# Fitting a nanobody to an Lcl C-terminal domain

How do we bind a surface where greasy side chains sit among charges of both signs? Covering the hydrophobic groups is favorable, but every charge covered along with them gives up water and needs something in return. That is the problem posed by this largely helical site on an Lcl C-terminal domain-containing protein from Nitrospinota.

Here is the target: MTEQARFVDNGNGTITDNKLQLMWKKTDSFQDTKKWQNWFRGHEYMQIVNLEKFGGFDDWRFPYEDEAFSLLELDKTNKDKYGDDIYLDAVFEPGSAGVTWTEDVKESAALVVQYEDGVKVWPSQYANLNMAVRLCRNLT

And here is our starting nanobody: QLQLVESGGGLVQAGGSMRLSCAASGSISTSFMGWHRQAPGKQRELVAAILGTLTGYDDSVKGRFTISRDNTKNTVYLQMNSLKVEDTAVYYCARTDQDEHPTQYWGQGTQVTVSS

Co-folded model of the target and the binder:
């Protein structure tokens, strides 16, 4: 019997994550806006996604550290916006920022997970260059 | 100091159209811009927003309202078609700057009244 696939492309720009029982956006904020987002700008992007009820939902949010890091899969290959390899399942749209902001905050910094190398960094919440967010939501 | 000035409001019959404008005193090309409205006795609500090329609309206005931006004129527009009596409200333009601290700027508002 074949194991259930971790990711299911729902065909509407959303991806079901059977491991975490989450839903992810197929595209990140850079792909949707053609602009980098600092942490605060990422939350404004989230407001628009929720206002639109993307996929029929209005509860899109930033991932937490463990959720964002779980998307790093060393046996998977995708391409970031520069055409460089990243460790992200091919179900996600190629050309992403290759990173994501999280809701993990420390003073004026927030955690970012990088899919090029799996490194977690704590840039300023105002850092903009090459920054984006991949939104998720809990499955209902 | 950044200023936002709304214009274009007034009285219109149901089924009609109206375009609101929000002139900014500085560049808006990288800003989050939104239109909010407040009907009497109700809370102010976001009805349309734009960030870069991404736009979003509340369900109550989707398909009838269109937000747009002219960066050369530092102006945001709200095209309102197929207006309903329920659209009667004061409409506010809002802007958020992200360069230092997130600060939200509001215009003075413009009244839109839709008569049956």
């Amino acid at each position: 019997m074949t194991e259930q696939a971790r990711f299911v492309d729902n065909g509407n720009g959303t991806i079901t994550d059977n491991k975490l029982q989450l839903m992810w956006k197929k595209t990140d904020s850079f792909q949707d806006t053609k602009k980098w987002q600092n942490w605060f700008r990422g939350h404004e992007y989230m407001q628009i996604v929720n206002l639109e009820k993307f996929g029929g939902f209005d509860d899109w949010r930033f991932p937490y550290e463990d959720e964002a890091f779980s998307l790093l899969e060393l046996d998977k290959t995708n391409k970031d916006k520069y055409g460089d390899d990243i460790y992200l399942d091919a179900v996600f749209e190629p050309g992403s920022a290759g990173v994501t902001w999280t809701e993990d905050v420390k003073e004026s910094a927030a955690l970012v997970v990088q899919y090029e190398d799996g490194v977690k960094v704590w840039p300023s919440q105002y850092a903009n260059l090459n920054m984006a967010v991949r939104l998720c939501r809990n499955l209902t | 100091q950044l200023q936002l000035v709304e214009s274009g409001g007034g009285l219109v019959q149901a089924g009609g159209s109206m375009r609101l404008s929000c002139a900014a005193s500085g560049s808006i090309s990288t800003s989050f811009m939104g239109w909010h409205r407040q009907a009497p006795g109700k809370q102010r609500e976001l009805v349309a927003a734009i960030l870069g090329t991404l736009t979003g609309y509340d369900d109550s206005v989707k398909g009838r309202f269109t937000i747009s931006r002219d960066n050369t004129k530092n102006t945001v527009y709200l095209q309102m078609n197929s207006l309903k009596v329920e659209d009667t409200a004061v409409y506010y333009c809002a802007r958020t700057d992200q360069d230092e601290h997130p600060t939200q700027y509001w215009g003075q508002g413009t009244q839109v009244t839709v008569s049956s």

Every structure and every change in binding we discuss is computed by a model, and none is measured. Numbering runs sequentially along each chain, with no antibody scheme.

At the start, the binder's Phe32, Ala49 and Leu54 surround target Ile48, CDR3 lies against target Phe40, Arg41 and Glu44, and framework charges pair with target Glu52 and Lys53. Each design is made from the best so far, which we call the baseline.

## 1. Phe32→Leu and His101→Met

Together, Phe32→Leu in CDR1 and His101→Met in CDR3 are predicted to impair binding severely. Phe32 rests on target Glu44 and Ile48, while His101 only grazes target Tyr126. The variant cannot be placed reliably on the target. Losing the aromatic ring is the likelier cause, but the pair does not let us assign blame.

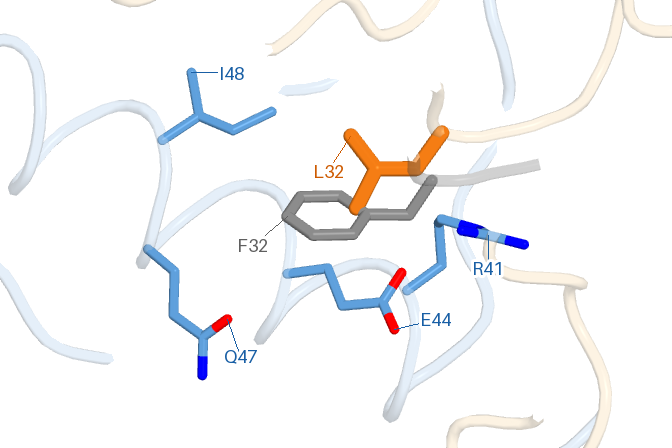
Phe32→Leu is shown with the old side chain gray, the new one orange, and target Arg41, Glu44, Gln47 and Ile48 blue. Only one of the repeated predictions is pictured each time, with dashes for its possible hydrogen bonds; the text follows the consensus of the predictions, so the two can differ.

## 2. Ser31→Gly

Ser31→Gly in CDR1 is expected to enhance affinity, and it becomes the baseline. Both residues hardly touch target Arg41, so we look elsewhere. Binder Thr30 loses its backbone hydrogen bond to that arginine, but binder Thr53 gains hydrogen bonds to the backbone of target Asp32 and Thr33 and settles against Lys34. Glycine's flexibility may let the loops seat differently.

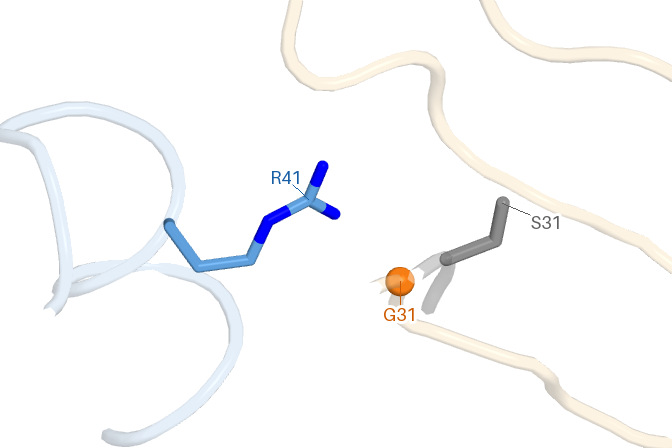
Ser31→Gly appears beside target Arg41.

## 3. Thr96→Trp

Thr96→Trp in CDR3 brings a large predicted loss. The threonine lies against target Glu44 and hydrogen-bonds through its backbone to target Arg41. With tryptophan, no convincing complex emerges, probably because the bulky indole does not fit.

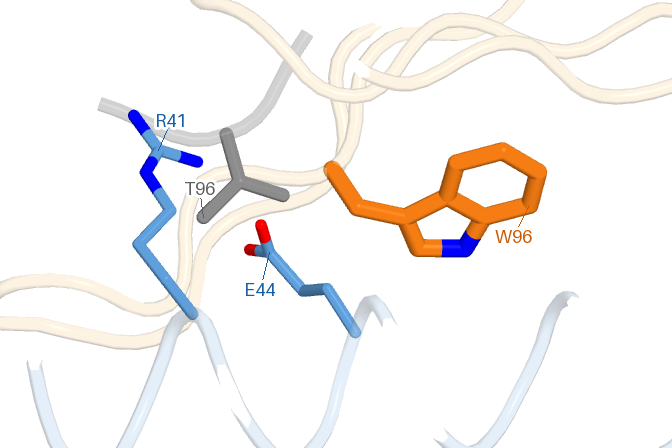
Thr96→Trp is drawn with target Arg41 and Glu44.

## 4. Leu54→Pro

In CDR2, Leu54→Pro is expected to reduce affinity sharply. Leucine reaches target Asp32, Thr33, Tyr45 and Ile48, whereas the proline variant has no dependable binding orientation. Proline offers less reach and restricts the backbone, and either could matter.

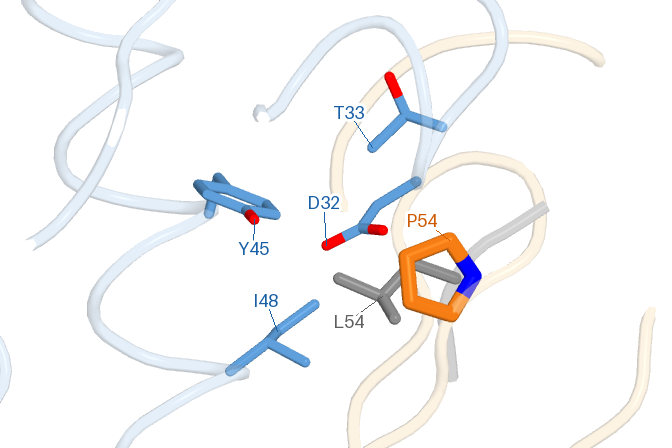
Leu54→Pro is shown among target Asp32, Thr33, Tyr45 and Ile48.

## 5. Gly31→Ser and His101→Arg

Combining Gly31→Ser with His101→Arg is predicted to impair binding greatly. Ser31 stays at the edge of target Arg41, and binder Thr53 loses its packing against target Lys34. Arg101 gains a backbone hydrogen bond to target Tyr126, which histidine only brushes. Undoing the glycine presumably explains part of the loss, and its size suggests that arginine adds a cost.

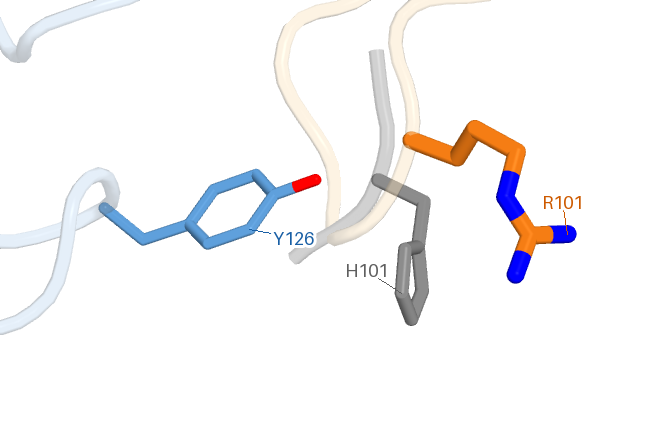
His101→Arg appears next to target Tyr126.

## 6. Gly56→Thr

A large predicted loss follows Gly56→Thr in CDR2. Glycine skims target Ile48, Leu51 and Glu52, and with threonine the model finds no trustworthy arrangement. The backbone may pass too close to the helix to leave room for a branched side chain.

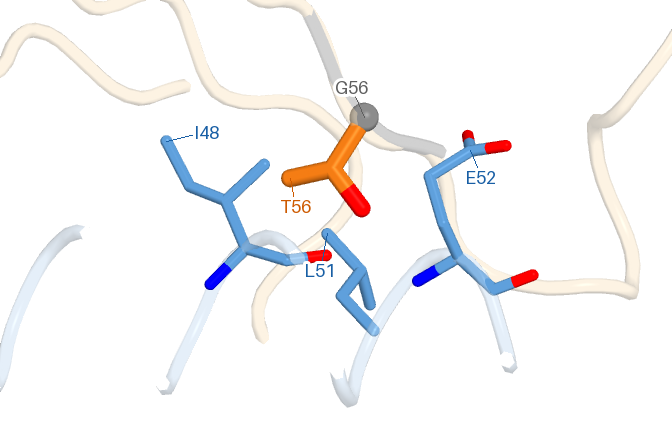
Gly56→Thr is laid onto the earlier design's pose, with target Ile48, Leu51 and Glu52.

## 7. Gln98→Glu

Gln98→Glu in CDR3 is expected to reduce affinity. Glutamate keeps glutamine's packing against target Arg41 and even adds a salt bridge to it. Elsewhere, binder Glu100 gains packing against target Tyr126, while binder Leu54 loses target Asp32. Perhaps the salt bridge cannot repay the cost of desolvating a charge near target Glu44.

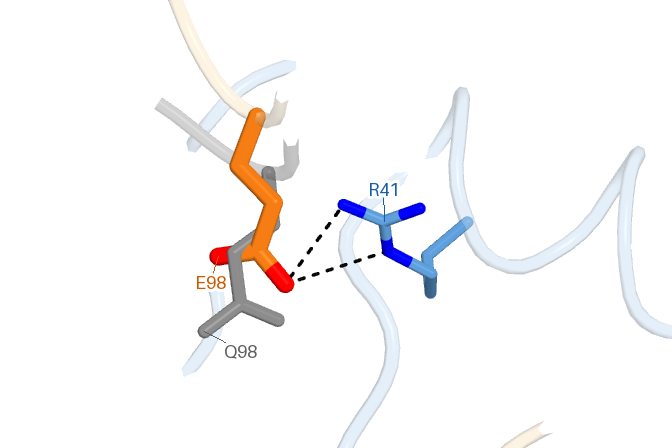
Gln98→Glu is shown with target Arg41.

## 8. Thr30→Gln and Thr96→Trp

Pairing Thr30→Gln in CDR1 with Thr96→Trp is predicted to impair binding severely. Thr30 scarcely meets target Arg41, while Thr96 engages both Arg41 and Glu44, and the variant's placement is uncertain. Tryptophan alone already gives such a result, so we learn only that glutamine does not rescue it.

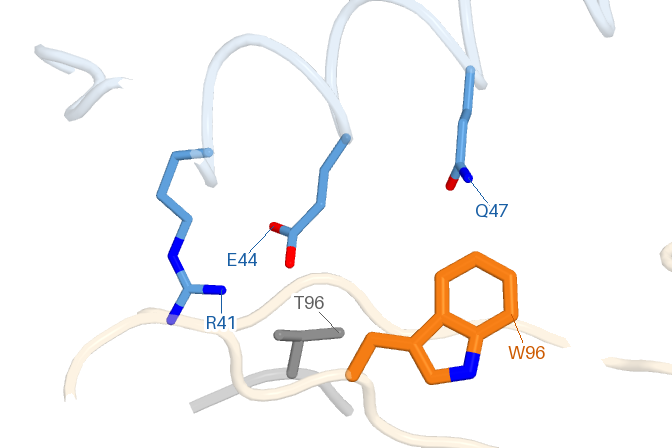
Thr96→Trp appears with target Arg41, Glu44 and Gln47.

## 9. Gly31→Leu

Gly31→Leu is expected to reduce affinity substantially. Like glycine, leucine makes only glancing contact with target Arg41. Meanwhile, binder Thr53 loses its packing against target Lys34, and binder Leu54 against target Asp32. Serine also lacks that Lys34 contact, which suggests that a side chain here disturbs CDR2 indirectly.

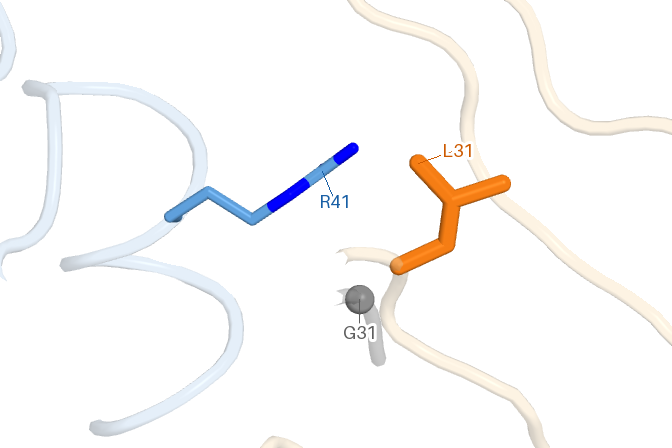
Gly31→Leu is drawn beside target Arg41.

## 10. Ala49→Val

With Ala49→Val in CDR2, we see a predicted loss. Both residues sit against target Ile48, but binder Leu46 now loses target Gln47 and Leu51, and binder Leu54 loses target Asp32. The extra methyl groups may prop the surfaces apart. Our baseline still carries only Ser31→Gly.

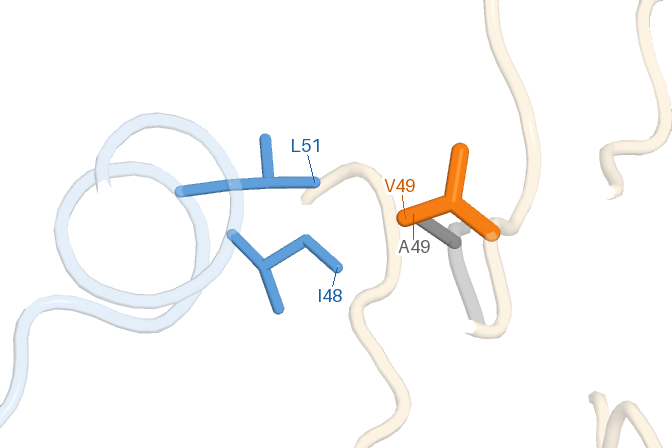
Ala49→Val is shown with target Ile48 and Leu51.

## 11. Gln98→Phe

Gln98→Phe is predicted to improve binding, and we carry it forward. In the baseline, glutamine leans only on target Arg41, whereas phenylalanine also reaches Phe40, Glu44 and Tyr126. A flat ring suits aromatic neighbors and the aliphatic stems of charged residues. That broader packing apparently outweighs binder Thr96 losing its contact with target Glu44.

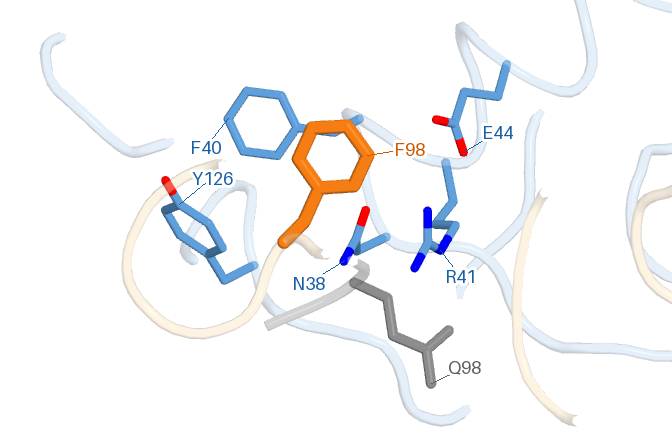
Gln98→Phe appears among target Asn38, Phe40, Arg41, Glu44 and Tyr126.

## 12. Tyr57→Ser

Tyr57→Ser in CDR2 leaves predicted binding essentially unchanged, so the baseline keeps tyrosine. Either residue hydrogen-bonds to target Glu52 through its backbone, which probably explains why the ring is dispensable. A new contact between binder Asp58 and target Leu51 brings no evident net benefit.

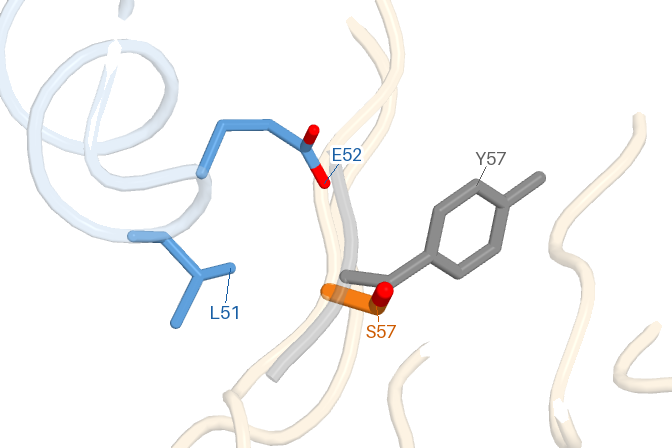
Tyr57→Ser is drawn with target Leu51 and Glu52.

## 13. Thr30→Asp and Thr53→Glu

Thr30→Asp in CDR1 and Thr53→Glu in CDR2 together give a predicted gain, and both join the baseline. Position 30 remains in marginal contact with target Arg41. Glu53 keeps the backbone-to-backbone bond with target Thr33 and the packing against Lys34, but lacks threonine's side-chain hydrogen bonds to the target backbone. These contacts do not explain the gain. Longer-range attraction to target Arg41 and Lys34 is plausible, though we cannot credit either substitution alone.

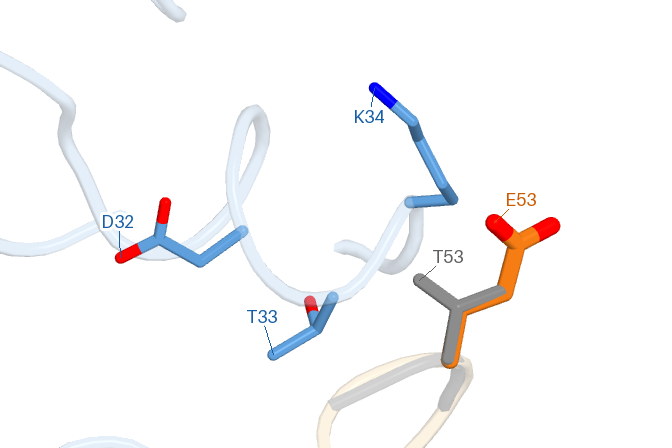
Thr53→Glu is shown beside target Asp32, Thr33 and Lys34.

## 14. Leu54→Ile and Gly56→Asp

Leu54→Ile with Gly56→Asp is expected to reduce affinity steeply. Leu54 nestles among target Asp32, Thr33, Tyr45 and Ile48, and Gly56 lightly brushes target Ile48, Leu51 and Glu52. The variant yields no reliable complex. Isoleucine's branching may spoil the fit, or aspartate may be crowded and repelled by Glu52, and we cannot separate the two.

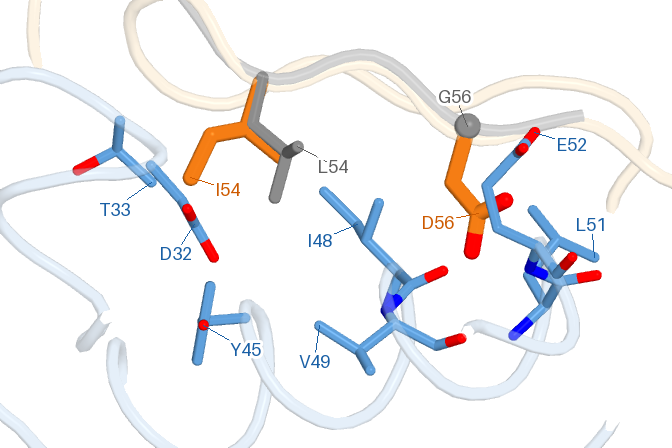
Leu54→Ile and Gly56→Asp are laid onto the earlier design's pose, with target residues including Thr33, Tyr45, Ile48 and Glu52.

## 15. Phe98→Leu

Phe98→Leu is predicted to impair binding, so phenylalanine stays. Leucine holds on to target Phe40 and Glu44 but gives up Arg41 and Tyr126. Hydrophobicity alone seems insufficient without the ring's breadth.

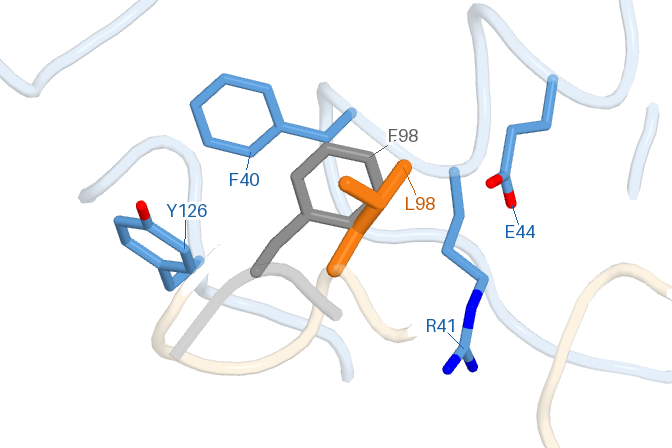
Phe98→Leu appears with target Phe40, Arg41, Glu44 and Tyr126.

## What this target wants

Design 13 is the best overall, carrying Thr30→Asp, Ser31→Gly, Thr53→Glu and Gln98→Phe. It shows a large predicted gain over the start, with a confidently modelled interface.

Its sequence is: QLQLVESGGGLVQAGGSMRLSCAASGSISDGFMGWHRQAPGKQRELVAAILGELTGYDDSVKGRFTISRDNTKNTVYLQMNSLKVEDTAVYYCARTDFDEHPTQYWGQGTQVTVSS

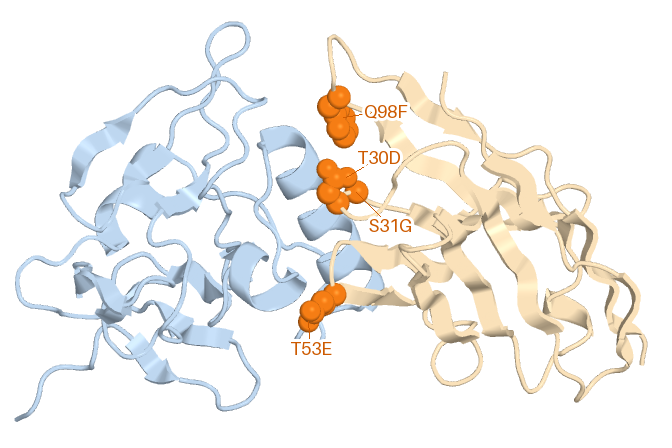
The final complex shows the target in pale blue and the binder in pale orange, with side chains that differ from the start as orange spheres.

The predictions favor a closely fitted hydrophobic center, with binder Phe32, a small Ala49 and Leu54 around target Ile48. They also favor an aromatic ring at binder position 98, spanning target Phe40, Arg41, Glu44 and Tyr126, and glycine at binder positions 31 and 56.

Polar contacts complete the modelled interface. Binder Asp59, Lys62 and Asp97 form salt bridges with target Lys53, Glu52 and Arg41, respectively, while binder positions 53, 57, 96 and 100 hydrogen-bond through their backbones. Acidic residues at binder positions 30 and 53 are favored as a pair.

On the binder, the predictions argue against added bulk at 31, 49, 56 or 96, proline at 54, and glutamate or leucine at 98. Even a new salt bridge can come with a predicted loss, so we judge each substitution by how the whole interface fits afterward.